# Side-Chain Requirements for a Minibinder Against a Bacteroidota Hemerythrin-Like Protein

A helical surface that mixes aromatic and aliphatic side chains with acids and bases poses a double problem: a binder must cover the nonpolar groups without stranding the charges beside them. The target here, a hemerythrin-like domain-containing protein from a Bacteroidota bacterium, presents such a surface to a 91-residue helical minibinder. All structures and binding effects described are computed, and none is measured.

Target sequence: MNTAISDPRTTFLLGAGLDVLHQESREWLETTSFWEDEMKFIDKLLHRSEPLNQDLKAHKEMMESLHHLHDDFLNQLIEDVIEQEQLLARLERKEKGLADWDYRELHGRLHRRMDIMRKDFRLFKKVLFGYVKSL

Starting binder: SEIVEEIRDMPREFIELIEEFFDDDDDDVDEDDLFAVFEALYEFDEAFLFQFHRAVRNGDEEALEELLGILERLIAKLESILEKRRERRER

A model of the two together, with the target as the first chain:
Amino acid sequence: MNTAISDPRTTFLLGAGLDVLHQESREWLETTSFWEDEMKFIDKLLHRSEPLNQDLKAHKEMMESLHHLHDDFLNQLIEDVIEQEQLLARLERKEKGLADWDYRELHGRLHRRMDIMRKDFRLFKKVLFGYVKSL
Amino acid sequence: SEIVEEIRDMPREFIELIEEFFDDDDDDVDEDDLFAVFEALYEFDEAFLFQFHRAVRNGDEEALEELLGILERLIAKLESILEKRRERRER
């Protein structure tokens, strides 16, 4: 591991080293794990607040949006981040037979998916807090 | 770094407190407390997931110290909500 020249900011600007990509994938594991826990608690919240509000349609739409984010995006993203972290860990250990993988392109695609999910979930939570506070 | 590892453990602590808030099926749900818990969760998420990883990547020890203080305050806020709930139930 080349820690002396692997300043994360400098490596990011000039192209990421393997160790920087691996650290980023571990950050993604932490992020997606916390999102999973947040979604579980938001689901409990929505079930408890049901029918005390006057807008059952909005409540149902919030539930459906949450389940869509979880089932159609987060679940697959978690699986793919796990696979990427494992690949990068093996590459960092210099395991043979992995030289032909374009792990940088795979990582870049995951980076974009993480950014999209972060934006969408943040927006969902903002809308949810407005909805809950208006009750 | 010790501060990094301390902060990395705080999401688990925070989640455990939230689980305690929601585990009581006979709970007398105060909507003001519910909103406060959600607000704390939102602030914790923003602080940890956005600021922590950036501070670690940049080696910004001052930002890490400020972040730790923020997260400790959020945990204390949630603990206060739980303690007030326990006091109401004892009466």
């Amino acid at each position: 591991m080349n820690t002396a020249i692997s300043d994360p900011r400098t490596t990011f600007l000039l192209g990421a080293g393997l160790d920087v990509l691996h650290q980023e994938s571990r950050e993604w594991l932490e992020t997606t794990s916390f999102w999973e826990d947040e979604m579980k608690f938001i689901d409990k919240l929505l079930h408890r607040s049901e029918p005390l509000n006057q807008d059952l349609k909005a409540h149902k739409e919030m539930m459906e949006s949450l389940h869509h984010l979880h089932d159609d995006f987060l679940n697959q993203l978690i699986e793919d981040v796990i696979e990427q972290e494992q690949l990068l860990a093996r590459l960092e250990r210099k395991e043979k037979g992995l030289a032909d993988w374009d792990y940088r392109e795979l990582h870049g695609r995951l980076h974009r998916r993480m950014d999209i999910m972060r934006k969408d979930f943040r927006l969902f939570k903002k809308v949810l807090f407005g909805y809950v506070k208006s009750l | 770094s010790e501060i990094v590892e301390e902060i990395r453990d705080m999401p688990r602590e925070f989640i455990e407190l939230i689980e305690e808030f929601f585990d009581d099926d006979d709970d007398d749900v105060d909507e003001d407390d519910l909103f406060a818990v959600f607000e704390a969760l939102y602030e914790f998420d923003e602080a940890f997931l956005f600021q922590f990883h950036r501070a670690v990547r940049n080696g910004d020890e001052e930002a890490l110290e400020e972040l730790l203080g923020i997260l400790e305050r959020l945990i204390a806020k949630l603990e206060s909500i739980l303690e007030k709930r326990r006091e109401r139930r004892e009466r």

Each variant is compared with the baseline, the best design up to that point.

## 1. Positions 24 and 29

Mutating the binder's aspartate 24 to lysine and valine 29 to tyrosine weakens predicted binding. Loop position 24 has no stable contact in either form, while Tyr29 only grazes target Arg48, against which valine packs. The binder shifts, and its Arg8 and Pro11 lose target Glu30 and Phe34, respectively. The two mutations' effects cannot be separated.

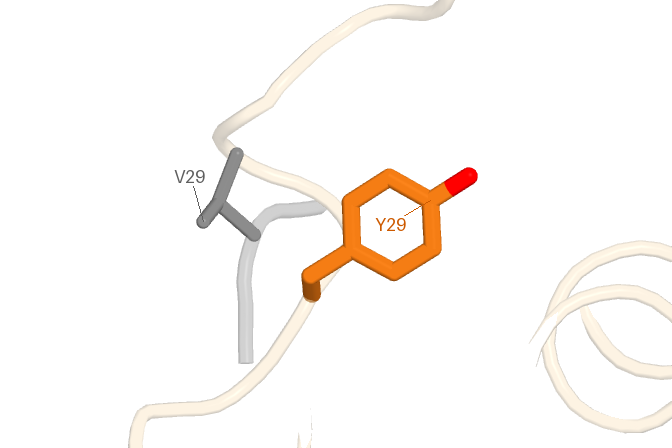
Valine 29 to tyrosine, with the old binder overlaid on the new pose, the old side chain gray and the new orange; target residues, blue in other close-ups, are too distant to draw. The close-ups each come from a single predicted structure, whose polar contacts are dashed; the text counts only contacts that most of the models share.

## 2. Position 53

With histidine 53 to leucine, computed binding goes down. In the binder's second helix, His53 packs against target Glu27 and hydrogen-bonds to target Glu30. Leucine cannot form that bond and merely brushes Glu30, and the binder's Arg8 and Pro11 also lose their contacts. This acidic patch probably needs a polar partner.

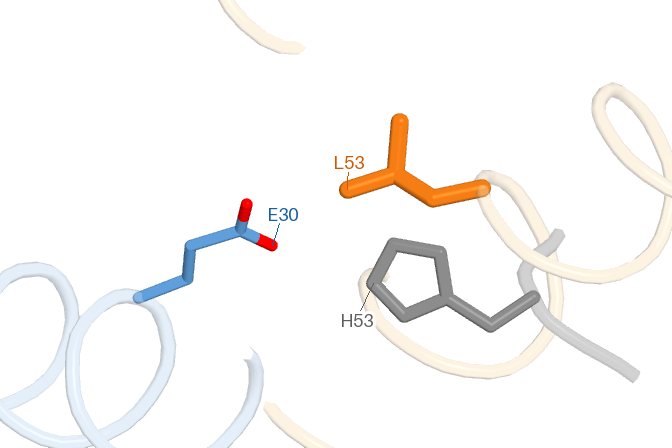
Histidine 53 to leucine near target Glu30, with the old binder overlaid on the new pose.

## 3. Positions 19 and 41

Glutamate 19 to glutamine with leucine 41 to phenylalanine is predicted to be neutral. In the binder's first helix, Gln19 gives up glutamate's packing on target Phe41. In the second, the new ring keeps leucine's contact with target Glu38 and adds target Phe34 and Phe41. Gain and loss may cancel, or both may be unimportant.

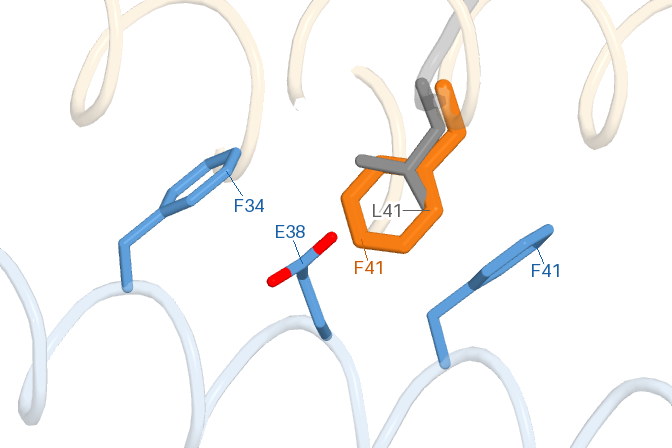
Leucine 41 to phenylalanine beside target Phe34, Glu38 and Phe41.

## 4. Position 19

Glutamate 19 to phenylalanine leaves computed binding about level. The side chain trades target Phe41 for target Lys40 and Lys44, whose methylene stems can support a ring, apparently an even exchange.

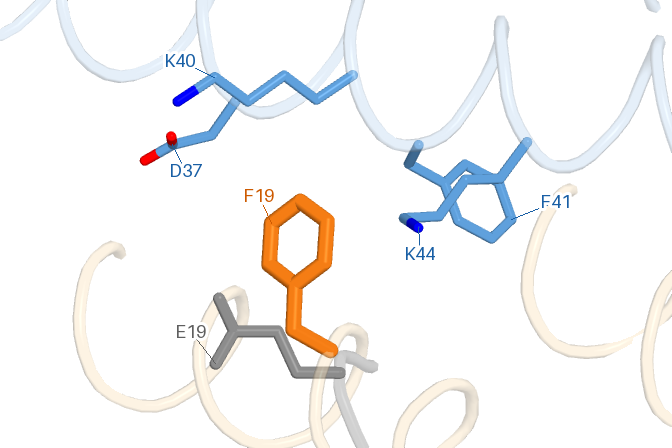
Glutamate 19 to phenylalanine among target Asp37, Lys40, Phe41 and Lys44.

## 5. Position 8

Arginine 8 to phenylalanine is predicted to diminish binding severely. Arg8, in the binder's first helix, packs against target Glu30 and forms a salt bridge with it. No reliable pose emerges for the variant, so its contacts are unknown, but an uncharged ring cannot replace the ion pair, which may anchor this end of the interface.

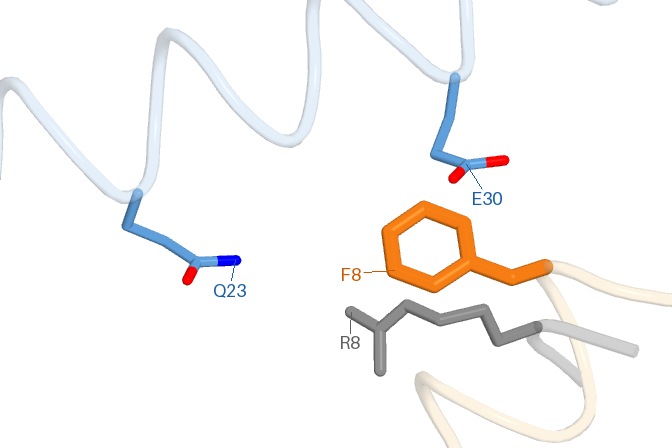
Arginine 8 to phenylalanine, with target Gln23 and Glu30.

## 6. Positions 8 and 44

Predicted binding is far weaker for arginine 8 to isoleucine with phenylalanine 44 to alanine. The pair removes both the charge facing target Glu30 and a second-helix ring resting on target Phe34, and the binder cannot be placed with confidence. The result fits a need for Arg8, although the lost ring could also contribute.

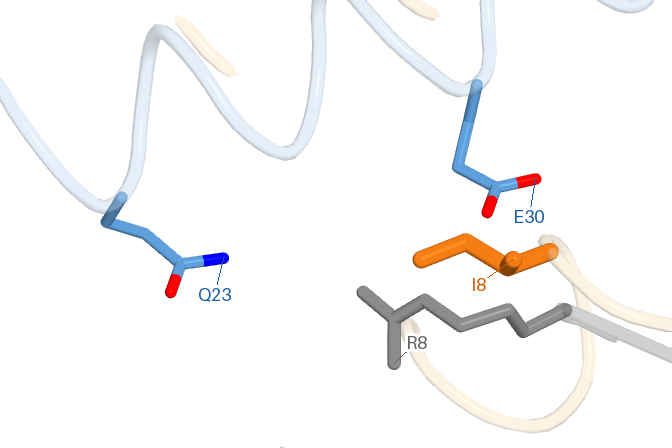
Arginine 8 to isoleucine, with target Gln23 and Glu30.

## 7. Positions 42 and 53

Tyrosine 42 to phenylalanine with histidine 53 to leucine sends computed binding sharply down. In the baseline, the binder's Tyr42 lies against target Lys125 and its His53 bonds to target Glu30; the variant has no dependable pose. Leu53 alone costs less, so the tyrosine hydroxyl may matter, at least in this combination.

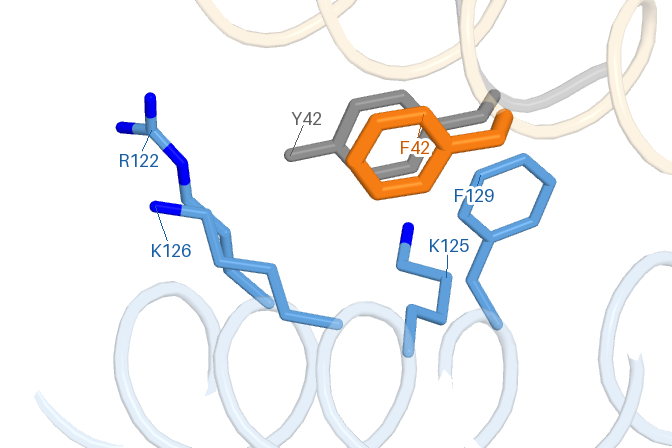
Tyrosine 42 to phenylalanine, with target Arg122, Lys125, Lys126 and Phe129.

## 8. Position 53

Histidine 53 to arginine is predicted to be strongly deleterious. Arg53 forms a salt bridge with target Glu30 but loses histidine's packing on target Glu27, while the binder's Arg8 loses Glu30 and its Pro11 leaves target Phe34. The longer cation may compete with Arg8, so complementary charge alone seems insufficient.

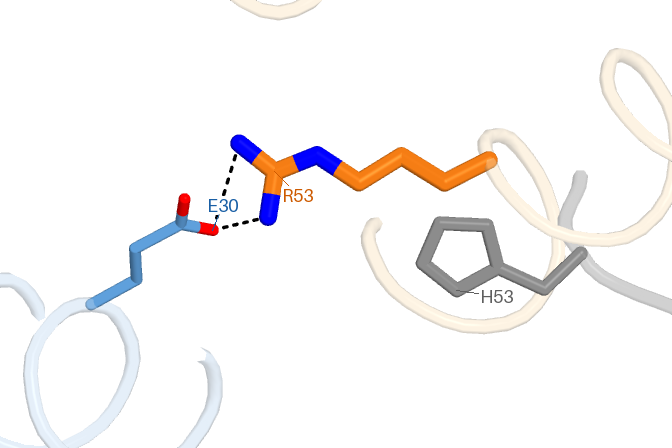
Histidine 53 to arginine near target Glu30, with the old binder overlaid on the new pose.

## 9. Position 49

Leucine 49 to methionine makes little difference to predicted binding. From the binder's second helix, methionine retains leucine's packing on target Thr31 and Phe34 but misses target Trp35. Either nonpolar chain appears adequate here.

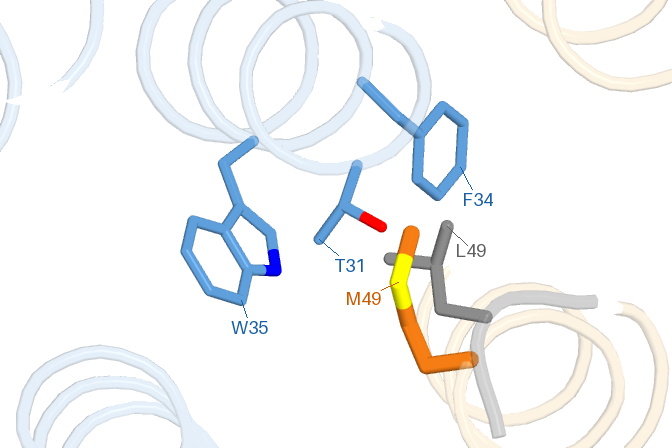
Leucine 49 to methionine beside target Thr31, Phe34 and Trp35.

## 10. Positions 22 and 44

Computed binding falls steeply with phenylalanine 22 to tryptophan and phenylalanine 44 to histidine. The binder's Phe22 packs on target Lys44 and Arg48, whereas Trp22 meets target Phe41 and Lys44. Its His44 leaves target Phe34 and scarcely reaches target Glu38, and its Pro11 also loses Phe34. Added bulk at 22, polarity at 44, or both could be responsible.

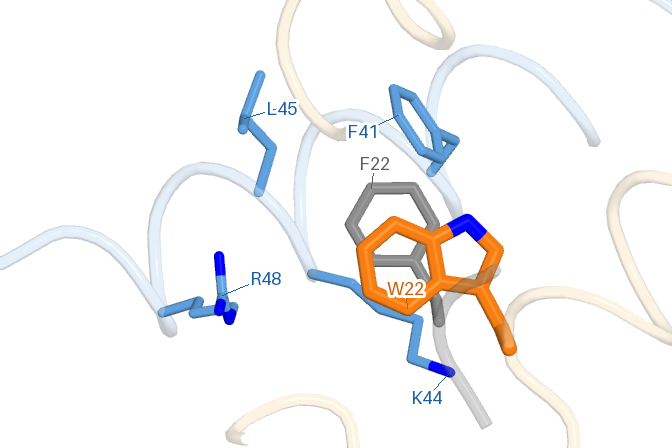
Phenylalanine 22 to tryptophan among target Phe41, Lys44, Leu45 and Arg48.

## 11. Position 53

Predicted binding is weaker with histidine 53 to asparagine. The amide makes only glancing contact with target Glu27 and Thr31, and the hydrogen bond to target Glu30 disappears. Taken with leucine and arginine, this suggests that histidine's reach and shape matter alongside its polarity.

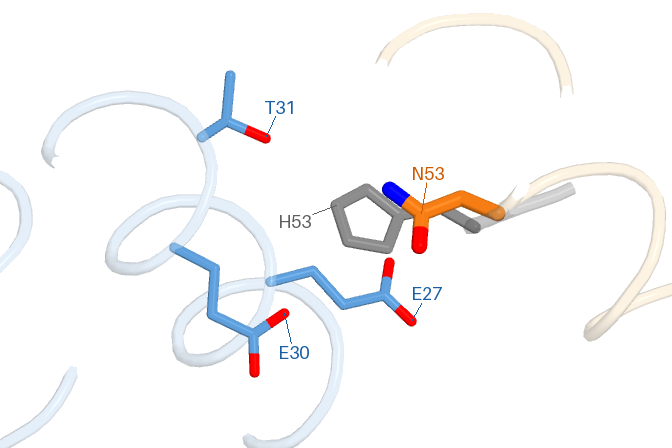
Histidine 53 to asparagine near target Glu27, Glu30 and Thr31.

## 12. Positions 18 and 22

Isoleucine 18 to valine with phenylalanine 22 to alanine is predicted to boost binding, and the variant becomes the baseline. Val18 keeps the contact with target Phe41, while Ala22 retains target Lys44 and exchanges target Arg48 for Leu45. The binder's Phe21 now packs on target Leu45 and makes a backbone hydrogen bond with target Arg48, and its Asp23 pairs with target Lys44. Together, the smaller side chains may let the first helix settle more closely.

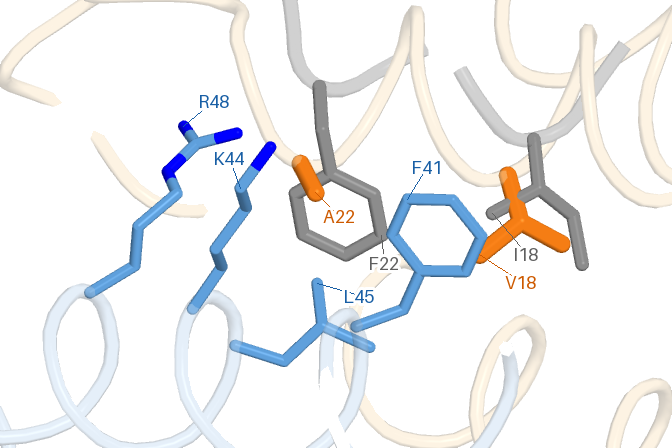
Phenylalanine 22 to alanine and isoleucine 18 to valine, beside target Phe41, Lys44, Leu45 and Arg48.

## 13. Positions 41 and 85

Leucine 41 to lysine with arginine 85 to glycine greatly weakens predicted binding. In the baseline, the binder's Leu41 packs on target Glu38 and Ile42, and its Arg85 lies near the like-charged target Arg48. The variant yields no trustworthy pose. Any relief from repulsion may be outweighed by burying a lysine or by glycine destabilizing the third helix.

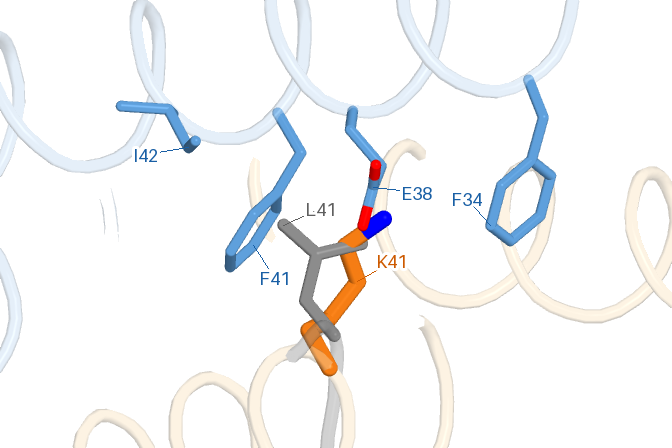
Leucine 41 to lysine, with target Phe34, Glu38, Phe41 and Ile42.

## 14. Position 15

Computed binding goes up with isoleucine 15 to phenylalanine, which is carried forward. This first-helix residue keeps its contacts with target Phe34, Asp37 and Phe41 and adds target Glu38. The binder's Phe48 also reaches target Phe34, and its Glu19 pairs with target Lys44. A broad ring plausibly fills the space between the two target aromatics better than a branched chain.

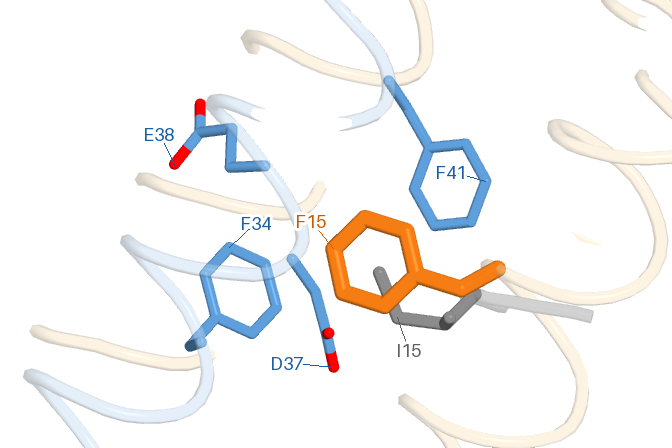
Isoleucine 15 to phenylalanine among target Phe34, Asp37, Glu38 and Phe41.

## 15. Positions 15 and 53

Phenylalanine 15 to tyrosine with histidine 53 to leucine is predicted to be highly deleterious. Tyr15 gains a hydrogen bond to target Glu38 but loses target Asp37. Leu53 makes no lasting contact, and the salt bridge from the binder's Arg8 to target Glu30 breaks. Because Leu53 is already unfavorable alone, the loss cannot simply be assigned to tyrosine.

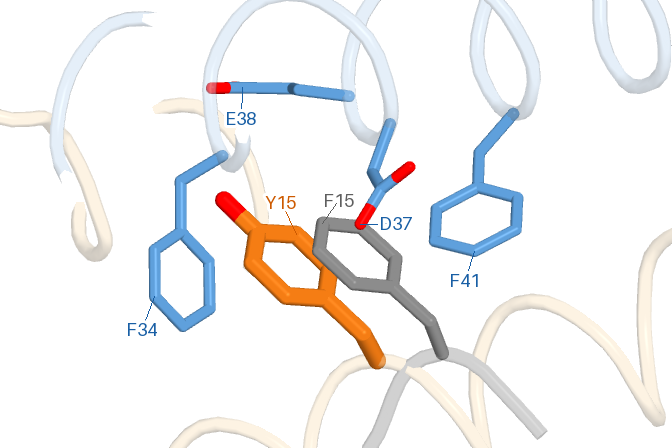
Phenylalanine 15 to tyrosine among target Phe34, Asp37, Glu38 and Phe41.

## 16. Position 19

Predicted binding is essentially unchanged by glutamate 19 to lysine. Lys19 still packs on target Phe41 but forfeits the salt bridge to target Lys44. Tolerance of charge reversal suggests that this ion pair contributes little.

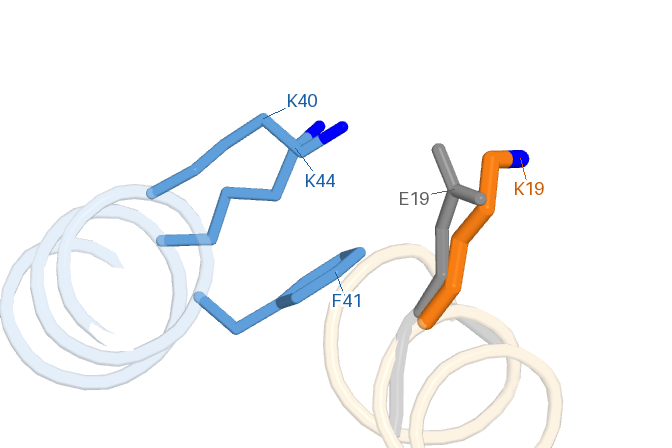
Glutamate 19 to lysine near target Lys40, Phe41 and Lys44.

## 17. Positions 23 and 35

Aspartate 23 to asparagine with phenylalanine 35 to tyrosine has no clear effect on computed binding. Asn23 reduces a salt bridge with target Lys44 to a faint contact, while Tyr35, in the second helix, preserves packing on target Phe129, Val132 and Lys133. Neither the charge nor the hydroxyl seems decisive, unless their effects offset.

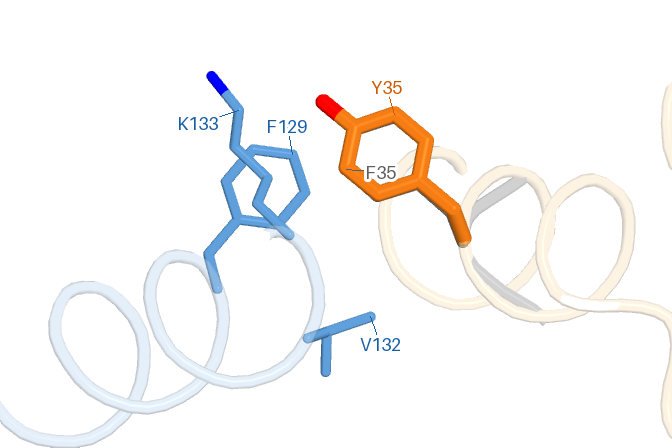
Phenylalanine 35 to tyrosine beside target Phe129, Val132 and Lys133.

## 18. Positions 15 and 21

Predicted binding is stronger with phenylalanine 15 to tryptophan and phenylalanine 21 to tyrosine, and both are retained. Trp15 presents a larger ring to the same target residues, Phe34, Asp37, Glu38 and Phe41. Tyr21 keeps target Leu45 and engages target Arg48 through packing and a backbone hydrogen bond. In the binder's loop, Asp24 now packs on target Arg48 and Val29 on target Pro51. Either mutation, or both, may supply the gain.

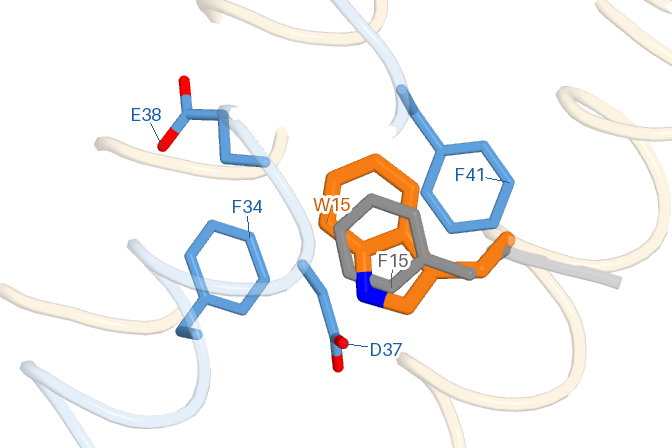
Phenylalanine 15 to tryptophan among target Phe34, Asp37, Glu38 and Phe41.

## What the predictions favor

Variant 18 is the best design, with a confidently modelled interface and far stronger predicted binding than the start. Its four mutations give Trp15, Val18, Tyr21 and Ala22, all in the first helix.

Final binder: SEIVEEIRDMPREFWELVEEYADDDDDDVDEDDLFAVFEALYEFDEAFLFQFHRAVRNGDEEALEELLGILERLIAKLESILEKRRERRER

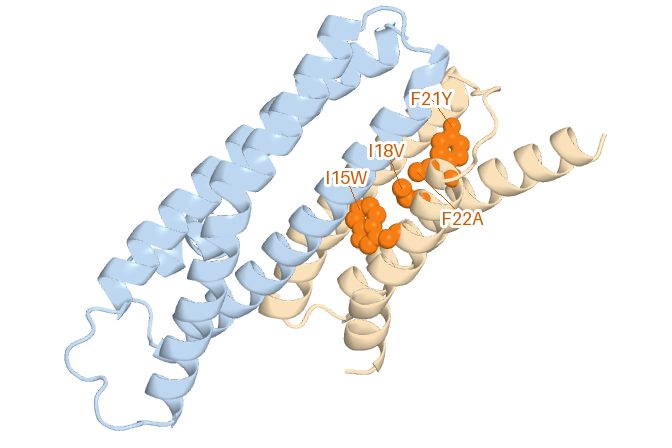
The final complex, with the target pale blue, the binder pale orange and side chains that differ from the start as orange spheres.

At the target's acidic Glu27 and Glu30, the predictions favor arginine at binder position 8 and histidine at 53. Over target Phe34 and Phe41, they favor a large aromatic at binder position 15, supported by nonpolar residues at 41, 44 and 49, although 41 and 44 are changed only in combinations. Toward target Lys44, Leu45 and Arg48, they favor the smaller Val18 and Ala22 as a pair, with an aromatic at 21. The binder's Phe35 and Phe38 cover the nonpolar patch around target Val132, while its position 19 accepts either charge or a ring.

The changes to avoid are removing the charge of the binder's Arg8, replacing its His53 and, less certainly, placing polar residues at its positions 41 or 44 or extra bulk at 22. A new salt bridge or hydrogen bond is not predicted to compensate when the existing contacts with target Glu30 are lost.